# Editing a nanobody against a DUF1772 domain-containing protein

The target was a DUF1772 domain-containing protein from Mizuhopecten yessoensis.

Target sequence: MEKEMVGEICKVSATAFCGLFAGSALGSNYTTMPALMKIEDTSALRVGWKHHFLLGAKMMPCLALGSMLSGGVACYLDNTDAKYYWLAGAGCMAFILPYTKAVMLSDIHKLLKDDVIEERGADWVRENINTWDKRHFVRSMASTVGFGIFLYALYNRK

Starting nanobody, numbered sequentially along the chain: DVQLVESGGGLVQPGGSLRLSCAASGDTSGLSDMGWYRQAPGKQRELVATISPLGSTEYADSVKGRFTISRDNAKNTVYLQMNSLRPEDTAVYYCNAEVEGGYLDIDDYWGQGTLVTVSS

This is the structural model for those sequences.
């Protein structure tokens, strides 16, 4: 009875956090980053990217953690074969955190240094900001797939 | 903390070779990219080469084909083989190590520097 209510809250929460993540992540790829890349001065571009990244780093990990934990609980409390959809969606969101650490973090660290243009050159900085956007798109796709899985599971729940 | 111990600097004639070594010690859990930077008198510090834990390398254009970076992950040691040295390579060479702490948290550690002088 109370486990049933917790299970339903977690299903809605996992889906909602995932959708917010996916929407925000795609917004970065399709609006914010193309707008920033129009800036011709690489120093100004880097400053804009730095603040875009730092603001996102406050919110996006919380959304990913909230979604994956809620989805995991939904899976644990579900006594049907539908639990595997909650597990799959939670897995999509769980992928994002180690992917970011393993694939993106070192280049992010380098880009965040105030003397990066002097140490590595303006062309390196512009190219690596573009690469960040492409690697971020992997996170956007993972969360979009997770969102579709969660929506399917939510629509078909009994 | 991580401590970096550099060796191999010195005086060499143009066209000569030197091999720099840098060993990381201390809390090396989370040790990630290592590399070499250099700073000539009156200039900003610049990248020379980096190497990831998996062996992926990056070089400054000015040293490509002449310098080779390598690492021994078992010894937490990075090497820089410098061949065909030129007077413009004269600088203090600094070892750098990136160490992952918490999520999205990387600390940089630097060696004390080793002087390389290329002169007749």
């Amino acid at each position: 009875m109370e486990k049933e209510m917790v299970g339903e809250i977690c299903k809605v929460s996992a889906t909602a956090f995932c959708g917010l993540f996916a929407g925000s992540a795609l917004g970065s790829n399709y609006t914010t980053m193309p707008a920033l890349m129009k800036i011709e001065d690489t120093s100004a571009l880097r400053v804009g990217w730095k603040h875009h990244f730092l603001l996102g780093a406050k919110m996006m990990p919380c959304l990913a953690l909230g979604s994956m934990l809620s989805g995991g609980v939904a899976c644990y409390l579900d006594n049907t074969d539908a639990k595997y959809y909650w597990l799959a969606g939670a897995g999509c969101m769980a992928f994002i955190l180690p992917y970011t650490k393993a694939v993106m973090l070192s280049d992010i660290h380098k880009l965040l240094k105030d003397d990066v243009i002097e140490e590595r050159g303006a062309d390196w900085v512009r190219e690596n900001i573009n690469t960040w956007d492409k690697r971020h798109f992997v996170r956007s796709m993972a969360s979009t797939v997770g969102f579709g899985i969660f929506l399917y599971a939510l629509y078909n729940r009994k | 903390d991580v401590q970096l111990v550099e060796s191999g600097g010195g005086l060499v004639q143009p066209g000569g070779s030197l091999r720099l070594s840098c060993a990381a010690s201390g809390d090396t859990s989370g040790l990630s990219d290592m590399g070499w930077y250099r700073q000539a008198p009156g200039k900003q510090r610049e990248l020379v080469a980096t190497i990831s834990p998996l062996g992926s390398t990056e070089y400054a254009d000015s040293v490509k084909g002449r310098f080779t970076i390598s690492r021994d992950n078992a010894k937490n040691t990075v090497y820089l083989q410098m061949n065909s040295l030129r007077p413009e390579d004269t600088a203090v060479y600094y070892c750098n190590a990136e160490v992952e702490g918490g999520y999205l948290d990387i600390d940089d550690y630097w060696g004390q520097g080793t002087l390389v002088t290329v002169s007749s």

All structures and binding effects described here were computed, and none were measured.

## The binder's loops along target S106 and H109

The first mutant was D33N/T50I. In the binder's CDR1, D33 hydrogen-bonded to target S106 and formed a salt bridge with K110, while T50 in CDR2 only grazed R120. Predicted binding was weaker, and both edits were dropped. The complex could not be modelled reliably, so neither edit could be singled out as the cause.

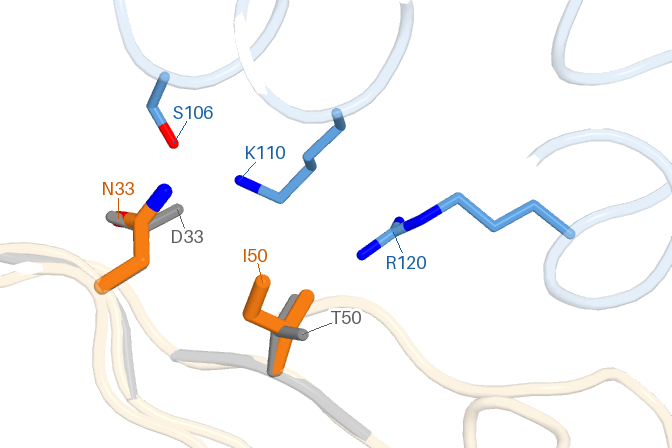
D33N/T50I near target S106, K110 and R120, with old side chains in gray, new ones in orange and target residues in blue. Throughout, dashed lines are the polar contacts of just the one model drawn; the discussion ignores those that don't recur across predictions.

Next, T50I was paired with L104F in CDR3, where the binder's leucine rested on target L105. This pair was predicted to strengthen binding and became the current lead. I50 only brushed K110 and R120, but F104 spread across target L97, T100, K101 and L105, and the neighboring binder Y103 gained packing and a backbone hydrogen bond with K101. The broader reach of the aromatic ring was a plausible reason, although the edits were not separated.

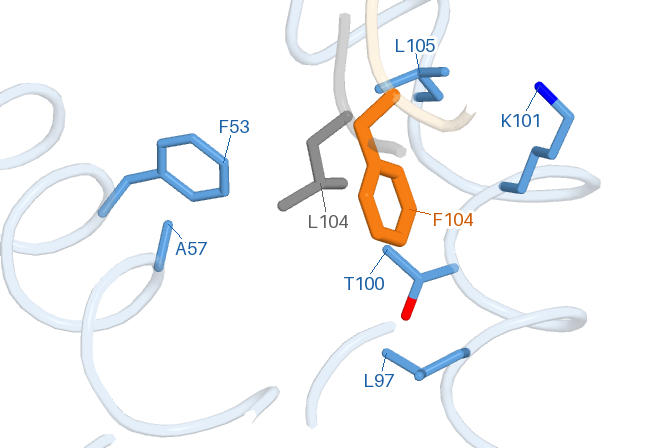
L104F with target F53, A57, L97, T100, K101 and L105.

D33N was then made alone, replacing the aspartate that held target S106 and K110 with a neutral amide. Predicted binding was much stronger, and this mutant took over as the current lead. N33 gave up the salt bridge but packed on S106 and hydrogen-bonded to both its side chain and its backbone.

The whole binder also shifted. Its S32 now engaged target H109 and its I50 packed on K110, while it lost the contacts of Q44 with target E118, L47 with E119 and E98 with S106. Asparagine can donate a hydrogen bond where aspartate can only accept, which may have favored the new pose. Context evidently mattered, since the first mutant differed from this one only in lacking F104.

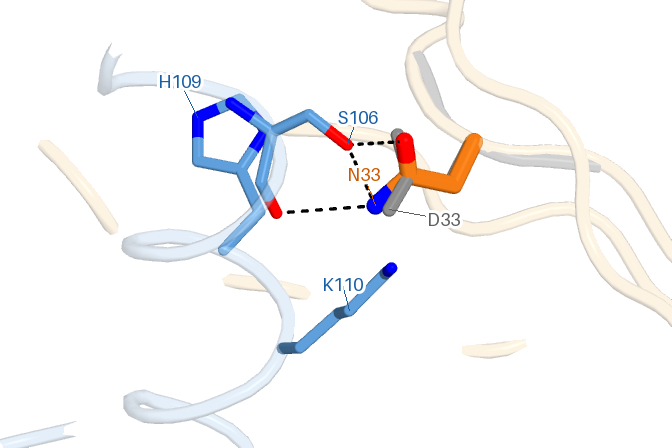
D33N with target S106, H109 and K110.

N33D/I106L took the amide away from target S106 and changed a CDR3 isoleucine that lay against target H109 and L112. The combination was predicted to weaken binding and was set aside. D33 recovered its salt bridge with K110, and L106 packed on target L105, S106 and H109. The binder regained its earlier Q44, L47 and E98 contacts and lost the newer ones from S32 and I50. That reversal suggested that position 33 steered the pose, though I106L may have contributed.

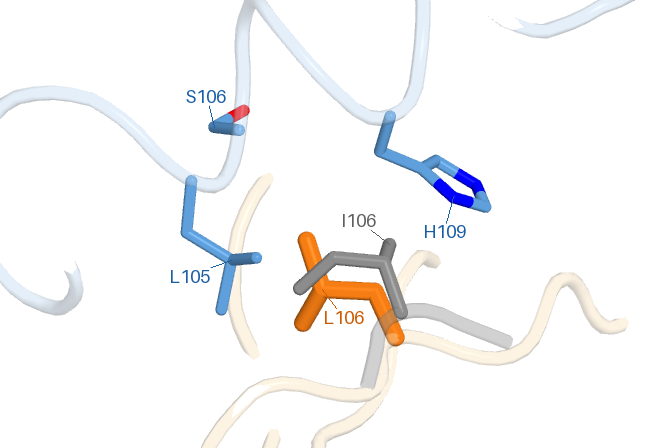
I106L with target L105, S106 and H109.

N33H put an imidazole ring in place of the binder amide that was hydrogen-bonded to target S106. Predicted binding fell sharply, so N33 stayed. No dependable pose emerged, but histidine was probably too bulky, or the wrong shape, to reproduce those bonds.

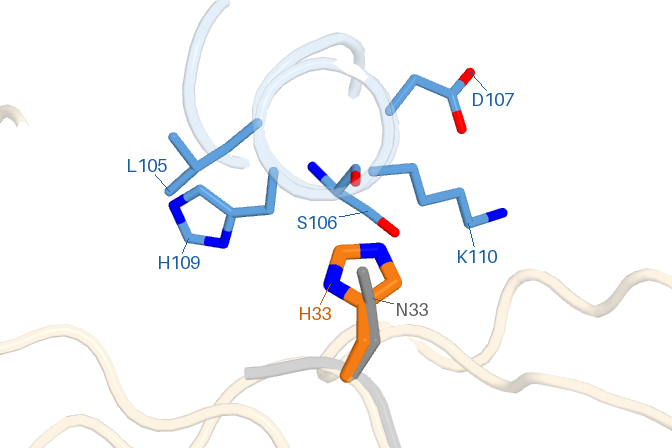
N33H near target S106, H109 and K110.

In the current lead, CDR3 residue E98 lay against target K113 and formed a salt bridge with it. E98L was predicted to weaken binding greatly and was discarded. The model gave no trustworthy placement. Leucine has neither a charge nor a hydrogen-bonding group, which likely suited this polar patch poorly.

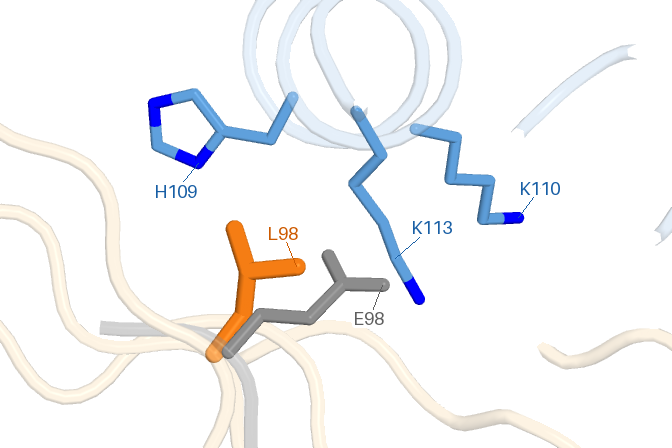
E98L near target H109, K110 and K113.

## The hydrophobic contacts of CDR3 and CDR2

Since the shift in pose, binder F104 had been sitting among target F53, L54, A57, L105 and L112. With F104P, predicted binding was far weaker, and the phenylalanine was kept. The binder's position became uncertain. Proline would cover much less of this hydrophobic patch and could also have bent the loop.

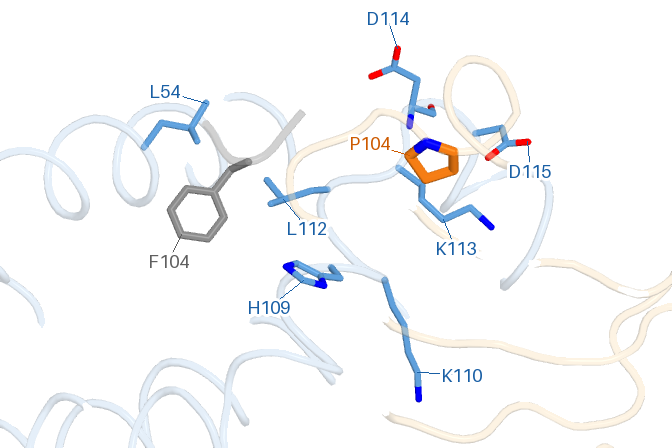
F104P near target L54, H109 and L112.

N33D/L54G altered the binder's amide at target S106 and removed its CDR2 leucine from target A102. The pair was predicted to weaken binding severely and was not carried forward. There was no reliable pose to inspect. Losing a hydrophobic contact may have added to the loss of the amide, but L54G was never tested alone.

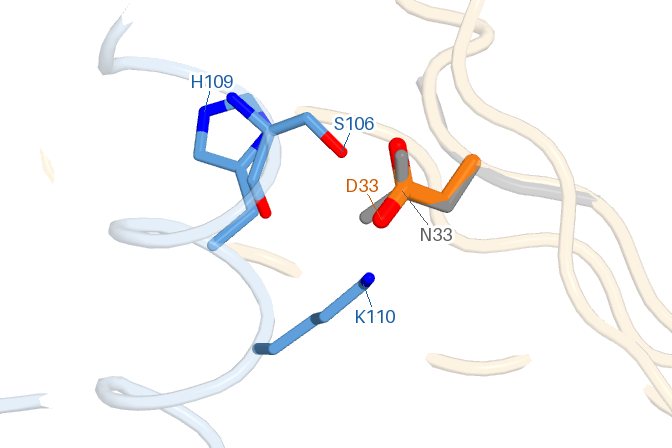
N33D near target S106, H109 and K110.

## The acidic residues facing target K110, K113 and R120

E98Q neutralized the binder glutamate paired with target K113 while keeping its length. Predicted binding was stronger, making this the current lead. Q98 left the lysine to pack on H109 and hydrogen-bond to its backbone. An amide able to donate to the backbone seemed more useful here than a salt bridge, and would also explain why leucine was a poor substitute.

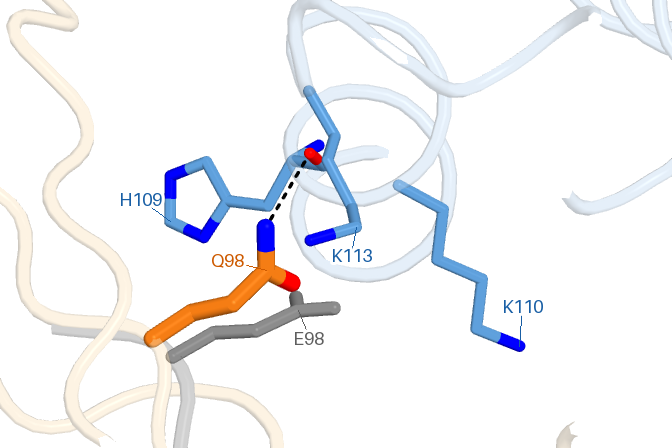
E98Q with target H109, K110 and K113.

E58Q made the same substitution in CDR2, where binder E58 formed salt bridges with target K110 and R120. It was predicted to weaken binding substantially, so the glutamate remained. No convincing pose was found. A carboxylate shared between these basic side chains presumably needed its charge.

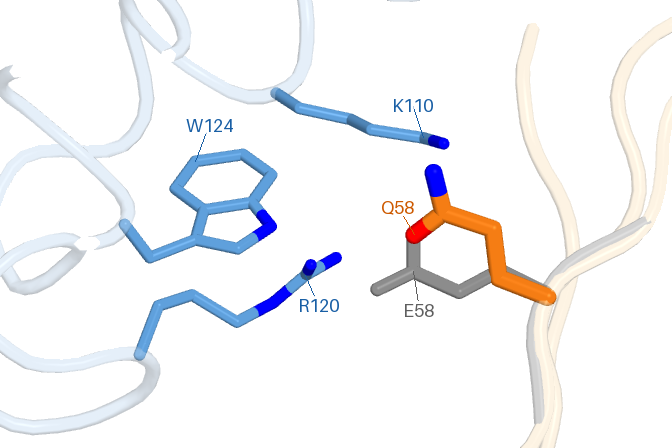
E58Q near target K110, R120 and W124.

Q98D replaced the binder amide on the backbone of target H109 with a short acid. Predicted binding weakened, and Q98 was retained. D98 paired with K113, as glutamate had, and lacked the H109 contacts. Both acids thus fared worse than glutamine, supporting the idea that the backbone bond was worth more.

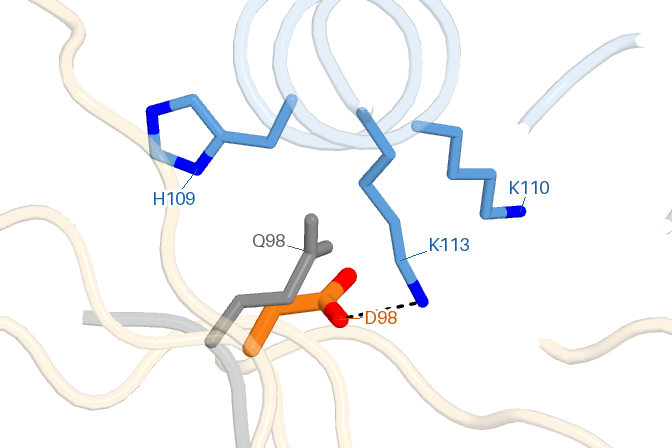
Q98D with target H109, K110 and K113.

E58D shortened the binder side chain that bridged target K110 and R120 but preserved its charge. The result was weaker predicted binding, and the current lead stood. D58 held only R120, and a new contact between binder Y103 and target A57 did not make up the difference. The milder loss than with glutamine suggested that charge mattered most, with length needed to reach K110 as well.

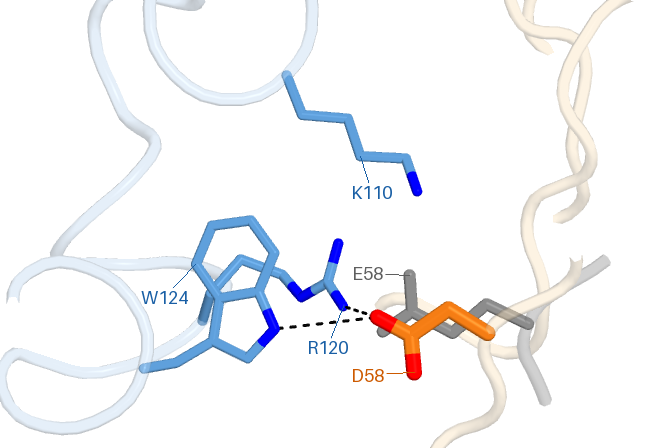
E58D with target K110, R120 and W124.

## Around target H109

Binder S32 in CDR1 packed against target H109 and hydrogen-bonded to it. The S32F mutant had much weaker predicted binding and was rejected. Its pose was unresolved, but a phenyl ring would remove the hydroxyl and probably crowd the histidine.

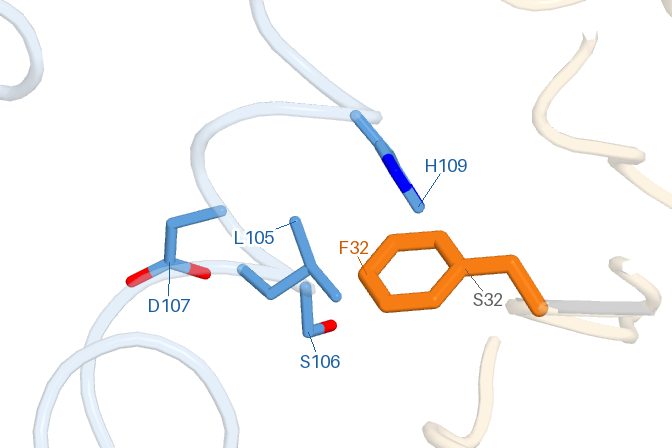
S32F near target L105, S106 and H109.

From CDR3, binder E100 also hydrogen-bonded to target H109. E100L was predicted to weaken binding markedly and was left behind. Again the binder could not be placed with confidence. Leucine cannot make that bond, so the position probably called for a polar group.

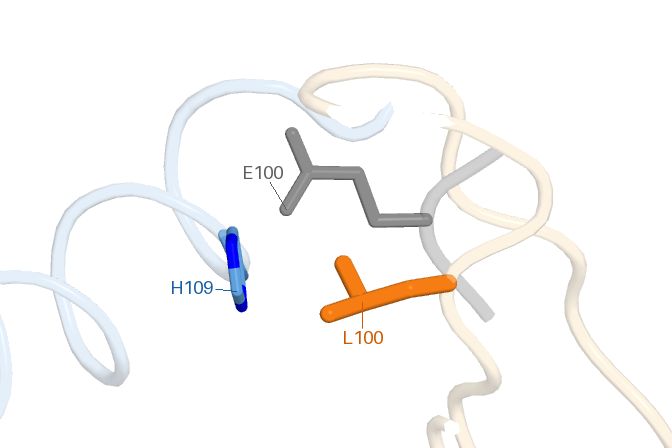
E100L near target H109.

S32T/F104S added a methyl group to the binder serine at target H109 and replaced the ring on the F53 and L105 patch with a small polar side chain. Predicted binding dropped steeply, and neither edit was kept. No credible pose was obtained. Losing the ring was the likelier cause, given the proline result, but the effect of threonine alone remained unknown.

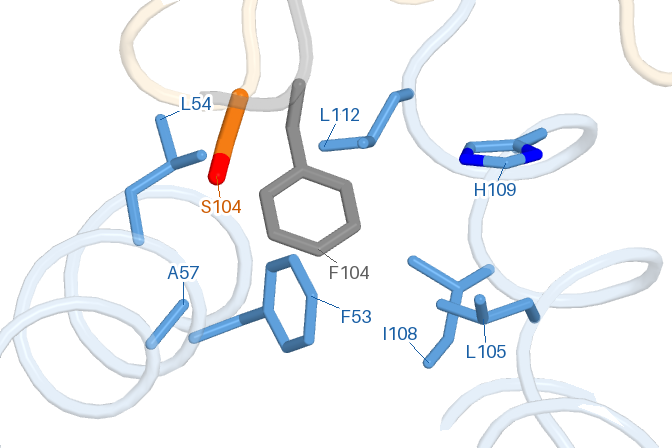
F104S near target F53, L54, A57, L105 and L112.

## CDR2 and the aromatic patch

Binder S52 in CDR2 made only glancing contact with target S106. S52N was predicted to weaken binding, so the serine stayed. N52 did pack on S106 and hydrogen-bond to it, and these added contacts did not explain the loss. A larger side chain may have been awkward so near the partner of binder N33.

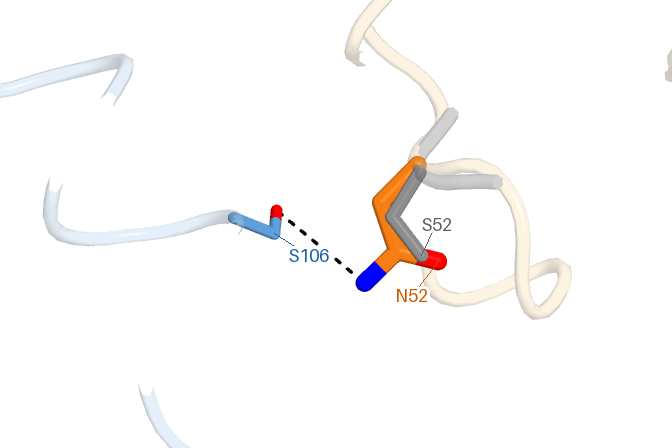
S52N with target S106.

S52G removed the same lightly touching binder side chain altogether. Predicted binding was essentially unchanged, as was the current lead. Glycine still just skimmed target S106, suggesting that the serine hydroxyl contributed little and that being small was enough.

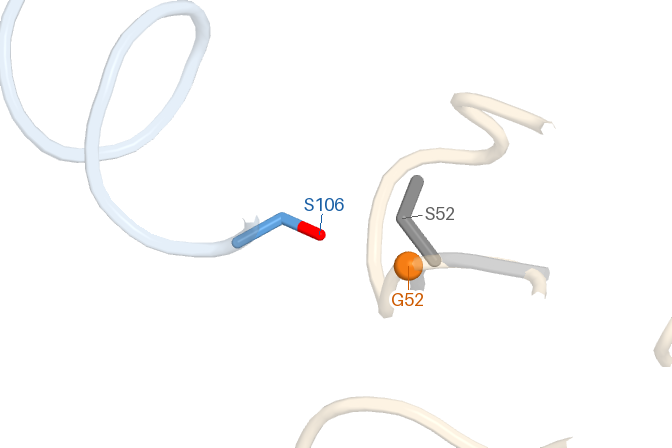
S52G with target S106.

I50F/F104W enlarged the binder isoleucine lying on target K110 and the ring among target F53, L54, A57, L105 and L112. Predicted binding stayed about the same, and the edits were not adopted. F50 still packed on K110. W104 kept F53 and L105 but traded its other partners for P61, L97 and T100, while binder D105 picked up target L54. Both sites appeared to accept larger rings, although opposing effects could have cancelled.

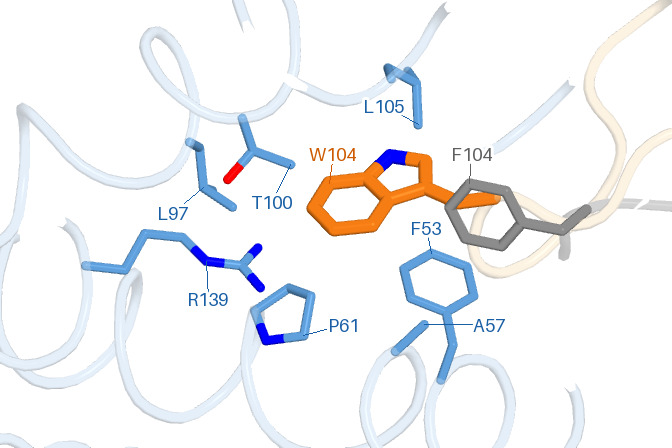
F104W with target F53, A57, P61, L97, T100 and L105.

## The interface as a whole

The best design was the E98Q mutant, carrying D33N/T50I/E98Q/L104F relative to the start. Its predicted binding was far stronger than that of the starting nanobody, and its interface was modelled with confidence.

Final sequence: DVQLVESGGGLVQPGGSLRLSCAASGDTSGLSNMGWYRQAPGKQRELVAIISPLGSTEYADSVKGRFTISRDNAKNTVYLQMNSLRPEDTAVYYCNAQVEGGYFDIDDYWGQGTLVTVSS

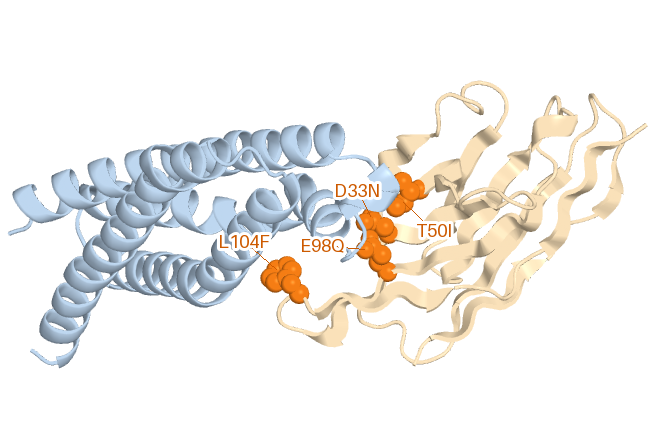
The final complex, with the target in pale blue, the binder in pale orange and side chains that differ from the start as orange spheres.

The predictions favored a binder that gripped the target helix around S106 and H109 with polar groups: neutral amides at binder positions 33 and 98 to reach its backbone, and S32 and E100 to hydrogen-bond with H109. They also favored a full-length glutamate at 58 between target K110 and R120, and an aromatic ring at 104 on the patch around F53 and L105. Position 50 accommodated a hydrophobic side chain against K110, and 52 did best when small.

The changes to avoid, by these predictions, were acids at 33 or 98, bulky rings at 32 or 33, leucine at 98 or 100, a neutral or shortened residue at 58, and loss of the ring at 104. Salt bridges had to be judged individually, since the modelled binder benefited from keeping those at 58 and giving up those at 33 and 98.